# A helical minibinder against acyl carrier protein

The surface we are looking at belongs to acyl carrier protein from Gammaproteobacteria. The binder covers a helix bearing serine, threonine and aliphatic side chains, the loop leading into it, and a neighbouring stretch rich in acidic residues.

Here is the target: MSNRGAMRMDTLALTRSILKTNLQLDEAAHFDRDVALLGALPEFNSLTITSILATIEDETGCEIHDDEISADIFESVGTLVDFIDEKLA

And here is our starting design, a minibinder of 88 residues: MRRRRRLSPEEIREYRRAYRRLIVFEGIIAYFWAQFLKGFLSEEEFRELIENAYREVGLSPGEAEALIKFLRENGMEEAAEIFEKIIQ

Co-folded model of the target and the binder:
Amino acid sequence: MSNRGAMRMDTLALTRSILKTNLQLDEAAHFDRDVALLGALPEFNSLTITSILATIEDETGCEIHDDEISADIFESVGTLVDFIDEKLA
Amino acid sequence: MRRRRRLSPEEIREYRRAYRRLIVFEGIIAYFWAQFLKGFLSEEEFRELIENAYREVGLSPGEAEALIKFLRENGMEEAAEIFEKIIQ
């Protein structure tokens, strides 16, 4: 019926799940809004970012247009949460 | 000209996906360049980040050459030098 991420206003939990899957991590509970991503995590590269964008499209049902893509989105967990929140609104 | 008519929907989708990867890569390079200009990265740190980013993307030789030209035209000389070293 509805996807799991869209049932509640729990975008941080959804973001953690997306990061866990695409970075192939055992856990993601430590990803608070303040945690830096791009430039801080070796695993956070262009291939992984492209995969994360595709996962966001799948989870939200929204198309992300090329002109929306900016590295600023991936600066921290918080900026990524805000971007996903915007797609869910 | 006639080849344009033969592209399938799947082929167009693959082309767009490859283009998106390049857009993401260019965005990352521009981000690290801005960090370097602001003094948040040393020259060596910037070089390492650029080398790692290039290694992960897997650009074709033609894409790599176009990227180097773009970097030079936009004043990112150190980034261009790094990519030139990587491809030859």
């Amino acid at each position: 019926m509805s996807n799991r991420g869209a049932m509640r206003m729990d975008t941080l939990a959804l973001t953690r799940s997306i990061l866990k899957t695409n970075l192939q991590l055992d856990e993601a509970a430590h990803f608070d809004r303040d945690v830096a991503l791009l430039g801080a995590l070796p695993e956070f590269n262009s291939l992984t970012i492209t995969s994360i964008l595709a996962t966001i499209e799948d989870e939200t049902g929204c198309e992300i247009h090329d002109d929306e893509i900016s590295a600023d989105i991936f600066e921290s967990v918080g900026t990524l949460v805000d971007f996903i929140d915007e797609k869910l609104a | 000209m006639r080849r344009r008519r033969r592209l399938s929907p799947e082929e167009i989708r693959e082309y767009r996906r490859a283009y998106r990867r390049l857009i993401v890569f260019e965005g990352i390079i521009a981000y690290f360049w801005a960090q370097f200009l602001k003094g948040f990265l040393s020259e060596e740190e910037f070089r390492e980040l650029i080398e790692n980013a290039y290694r992960e993307v897997g650009l074709s030789p033609g894409e790599a050459e176009a990227l180097i030209k773009f970097l030079r035209e936009n004043g990112m000389e150190e980034a261009a030098e790094i990519f030139e070293k990587i491809i030859q």

At the outset, most contacts come from the binder's helix 1, between Arg20 and Phe32, while helix 2 contributes Glu56. All structures and effects on binding here are computed, not measured. We make each mutant from the running best and compare it with that design.

## Helix 1 facing Ser46 and Asp66, and a site on helix 4

We begin with Val24His, which scores far below the starting design. Val24, on helix 1, rests against the target's Ser46 and Ile49, and with histidine there the model cannot place the binder reliably. A larger, polar ring probably fits poorly where a compact hydrocarbon sat, so we keep valine.

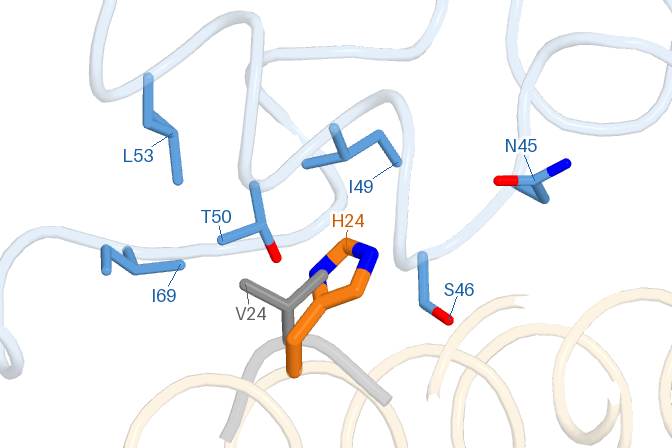
Val24His laid onto the earlier pose, with the old side chain in gray, the new one in orange and target residues, including Ser46 and Ile49, in blue. Here and below, any dashes link polar atoms that lie close in one sampled model; some don't hold up in repeat predictions, and the text doesn't count them.

One turn back along the helix, Arg20Tyr is predicted to diminish binding sharply. Look at what the arginine does: it forms salt bridges with the target's Glu57 and Asp66, hydrogen bonds to the backbone of Ile64 and lies against Ile69. The mutant has no dependable pose, plausibly because a neutral ring cannot pair with those acids as a long, positively charged side chain can.

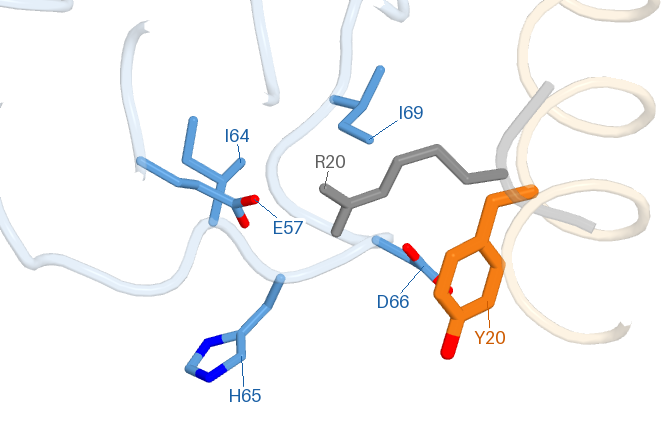
Arg20Tyr laid onto the earlier pose, near the target's Glu57, Ile64, Asp66 and Ile69.

With Ile23Gly, predicted binding is greatly reduced. Ile23 touches the target's Asp66, and without it the binder's placement becomes uncertain. Glycine removes the side chain and also tends to loosen a helix, so the cost may extend beyond that contact.

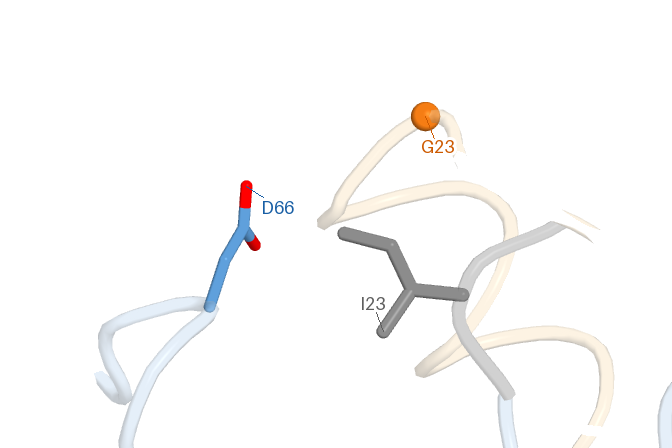
Ile23Gly laid onto the earlier pose, beside the target's Asp66.

Now take Lys85Asp, on helix 4, which scores above the starting design. Neither the lysine nor the aspartate makes a lasting contact with the target, so the contacts do not explain why this charge reversal helps. We carry it forward in the running best.

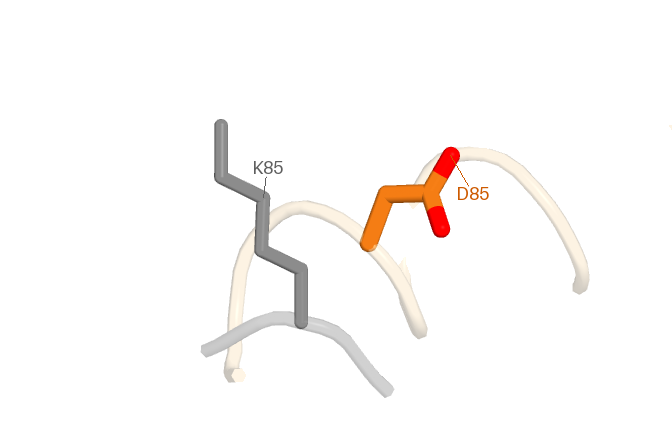
Lys85Asp, with no target residue close enough to be drawn.

## The binder's face over Ser46 and Leu38

Back on helix 1, Phe25Tyr scores below the running best. Phenylalanine leans on the target's Ser46, whereas tyrosine finds no consistent partner and the binder sits differently. The only addition is a hydroxyl, which suggests that extra length or polarity is awkward here.

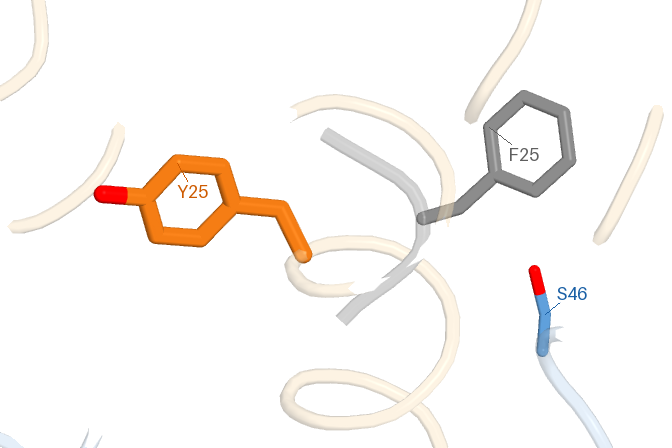
Phe25Tyr, shown with the target's Ser46.

Ile28Asn, a turn further on, greatly reduces predicted binding. The isoleucine nestles among the target's Leu38, Ser46 and Ile49; with asparagine, no convincing arrangement of the complex emerges. The two side chains are similar in size, so the likely trouble is a polar amide facing two hydrophobic neighbours.

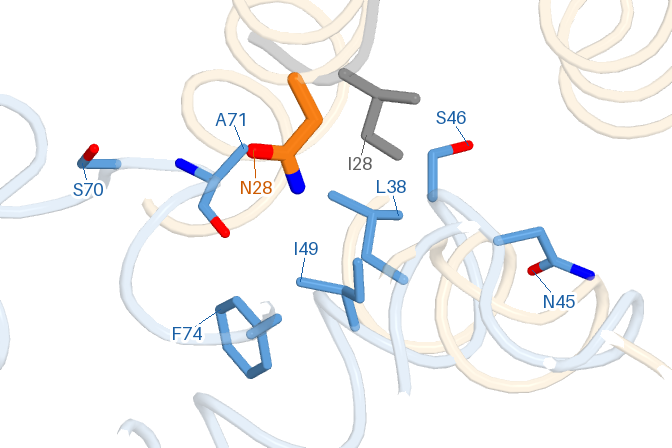
Ile28Asn laid onto the earlier pose, among target residues including Leu38, Ser46 and Ile49.

Returning to position 25, we find that Phe25Gly scores far below the running best. The ring that met the target's Ser46 is gone, and the model is unsure where the binder belongs. Taken with the tyrosine result, this suggests that the site suits a bulky, wholly nonpolar group, although glycine may also weaken the helix.

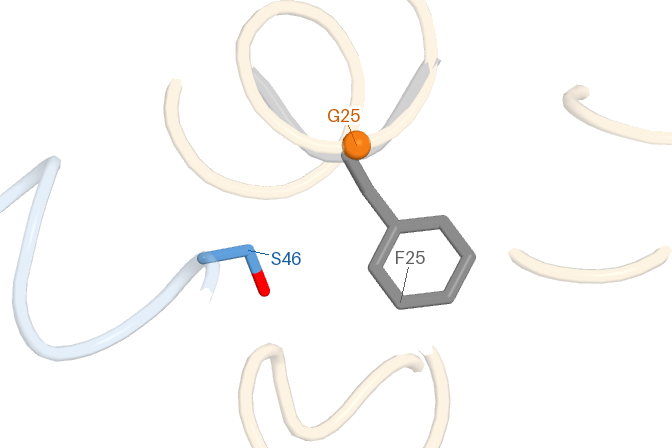
Phe25Gly laid onto the earlier pose, next to the target's Ser46.

What about Ile28Phe? It is predicted to diminish binding. The ring keeps the target's Leu38 and Ser46 but trades Ile49 for Asn45. Elsewhere, the binder's Arg20 leaves the target's Thr50, and its Arg21 leaves Ser46 and Leu47, although its Glu56 picks up Leu47. We can infer that the bigger side chain disturbs how helix 1 is seated. The running best still carries only Lys85Asp.

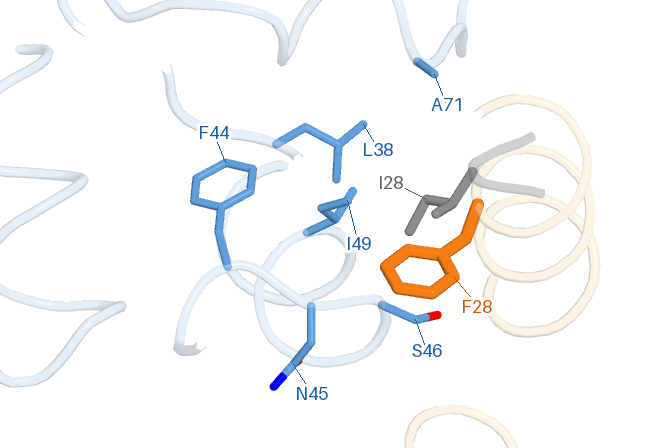
Ile28Phe, with target residues including Leu38, Asn45, Ser46 and Ile49.

## Across the site, from Thr50 to Glu75

Arg17Glu, earlier in helix 1, reduces predicted binding. In the running best, Arg17 lies against the target's Thr50. Glutamate holds no stable contact, and the pose changes. Lost packing could be responsible, as could bringing a negative charge toward an acidic protein.

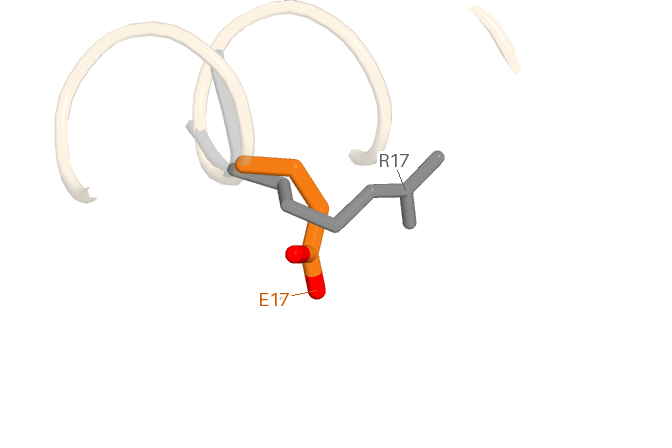
Arg17Glu with the old binder laid onto the new pose and no target residue near enough to draw.

Over on helix 2, Glu56Lys scores below the running best. Glutamate sits against the target's Asn45, while lysine hydrogen bonds to the backbone of the target's Asp67 in a different pose. The positive charge may favor that acidic stretch. Notice that a new hydrogen bond need not help when the whole binder moves.

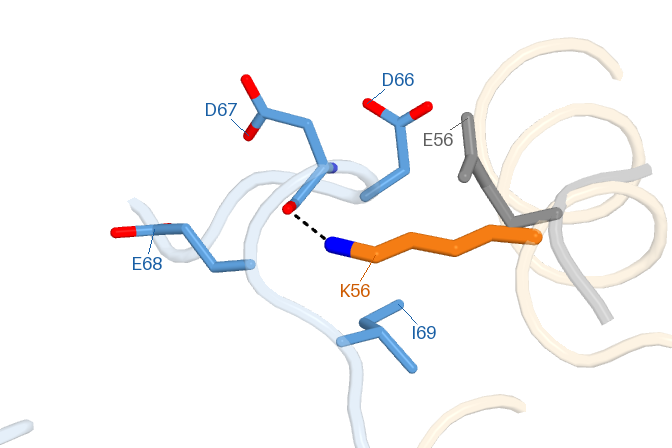
Glu56Lys with the old binder laid onto the new pose, near the target's Asp66, Asp67, Glu68 and Ile69.

Next comes Ile28Tyr on helix 1, and predicted binding is reduced. Like phenylalanine, tyrosine exchanges the target's Ile49 for Asn45, and the binder's Arg20 and Arg21 lose the same packing as before. The binder's Tyr19 now reaches the target's Asp66, and its Tyr31 hydrogen bonds to the backbone of Leu38, but these gains do not compensate. All three substitutions point toward a branched aliphatic side chain at position 28.

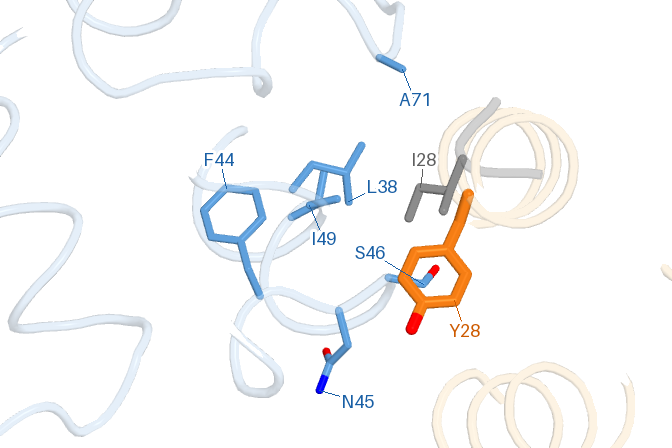
Ile28Tyr, with target residues including Leu38, Asn45, Ser46 and Ile49.

Tyr31Glu, on the next turn, is predicted to diminish binding severely. The tyrosine lies against the target's Leu38, Ala71 and Glu75, and also hydrogen bonds to Glu75. With glutamate, the model settles on no trustworthy pose, presumably because the ring's packing is lost and one acid would face another. We keep none of these four mutations.

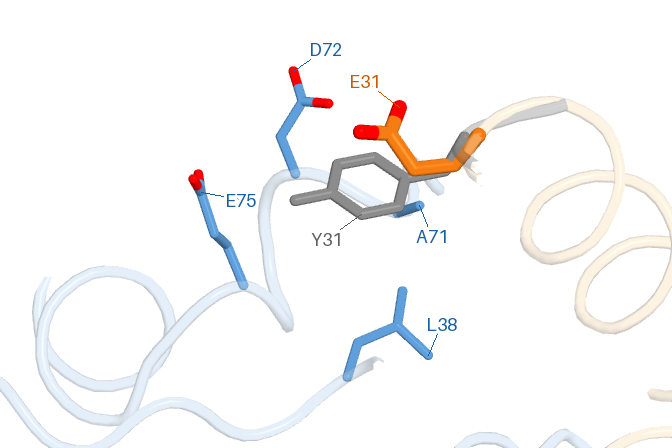
Tyr31Glu laid onto the earlier pose, near the target's Leu38, Ala71, Asp72 and Glu75.

## Along the target's Ser46 helix and the loop before it

With Arg21Val, on helix 1, predicted binding is improved. In the running best, this arginine touches the target's Ser46 and Leu47 without forming a salt bridge. Valine keeps both and adds Thr50, while the binder's Ile28 gains contact with the target's Asn45. A short, nonpolar side chain seems a better match for this uncharged patch. Arg21Val joins Lys85Asp in the running best.

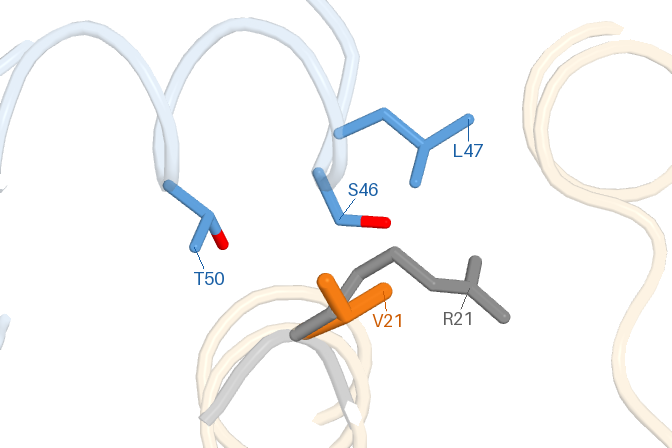
Arg21Val, with the target's Ser46, Leu47 and Thr50.

Glu56Gln, on helix 2, scores above that design. By now the glutamate only grazes the target's Asn45 and Leu47, whereas glutamine hydrogen bonds to the backbone of Pro42 and both bonds to and rests against Asn45. Its amide can donate hydrogen bonds, which a carboxylate cannot, and it does so without lysine's charge and extra length. That may be why it suits this loop, and we keep it.

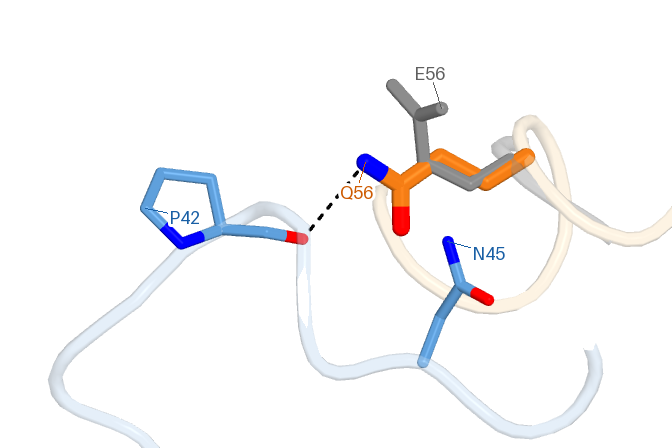
Glu56Gln, with the target's Pro42 and Asn45.

Arg20His, on helix 1, scores far below the running best. Arginine's salt bridges to the target's Glu57 and Asp66 disappear, along with its contacts to Thr50, Ile64 and Ile69. The binder adopts another pose, with histidine against the target's Leu38. Histidine is shorter and mostly neutral, so, as with tyrosine, the likely problem is that no positive charge reaches the acids. Arginine stays.

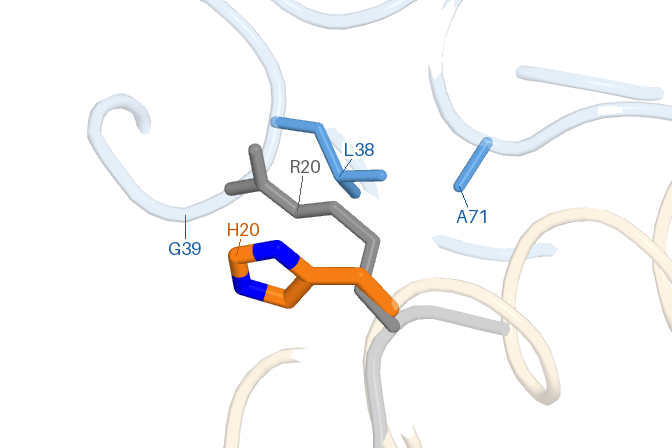
Arg20His with the old binder laid onto the new pose, near the target's Leu38, Gly39 and Ala71.

Ala53Gln, on helix 2, is predicted to boost binding. Alanine has no regular partner on the target, but glutamine hydrogen bonds to the backbones of Phe44 and Ser46 and lies against Asn45. The binder's Gln56 gives up its packing against Asn45 while retaining its hydrogen bonds. The longer side chain appears to span a gap that a methyl group cannot, and we carry it forward.

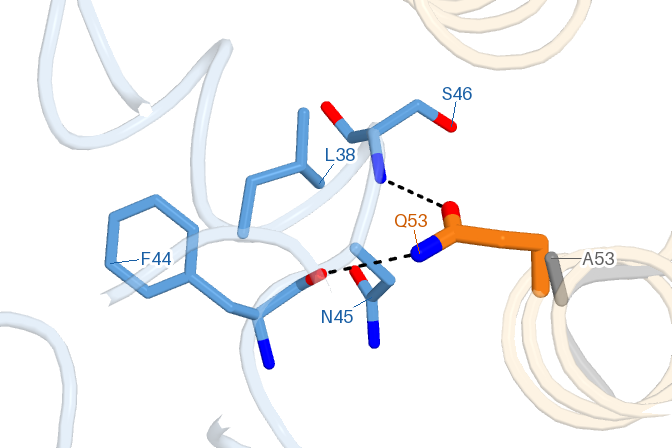
Ala53Gln, with the target's Leu38, Phe44, Asn45 and Ser46.

## The interface as a whole

Our best design overall is Arg21Val + Ala53Gln + Glu56Gln + Lys85Asp. It scores far above the start, and its interface is predicted with confidence.

Here is its sequence: MRRRRRLSPEEIREYRRAYRVLIVFEGIIAYFWAQFLKGFLSEEEFRELIENQYRQVGLSPGEAEALIKFLRENGMEEAAEIFEDIIQ

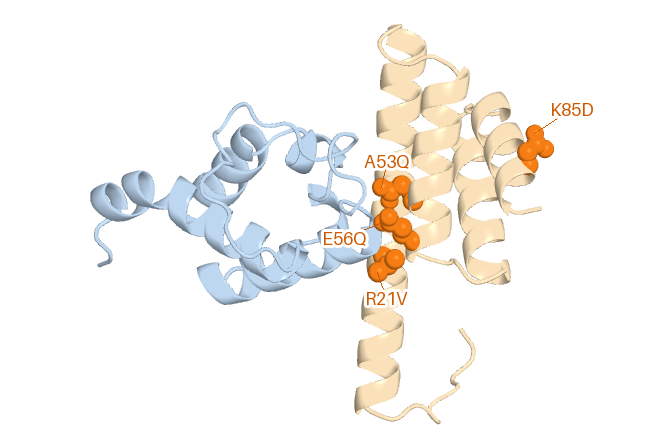
The final complex, with the target in pale blue, the binder in pale orange and the side chains of Arg21Val + Ala53Gln + Glu56Gln + Lys85Asp as orange spheres.

So what does this target want from a binder? On helix 1, the predictions favor arginine at position 20, reaching the target's Glu57 and Asp66, with Arg17 and Ile23 retained nearby. They favor compact, branched hydrocarbons at 21, 24 and 28 against the target's Ser46 helix, phenylalanine at 25, and tyrosine at 31 to pack against the target's Leu38 and bond to Glu75. On helix 2, they favor neutral amides at 53 and 56, long enough to hydrogen bond along the target from Pro42 to Ser46. Aspartate at 85 is also preferred, for no reason visible in the contacts.

The predictions argue against rings at binder positions 20, 24 and 28, added polarity at 24, 25 and 28, glycine at 23 or 25, glutamate at 17 or 31, and lysine at 56. Even on this acidic target, they favor matching each patch locally: positive charge where it reaches the acids, snug nonpolar packing along the helix, and hydrogen bond donors beside the loop.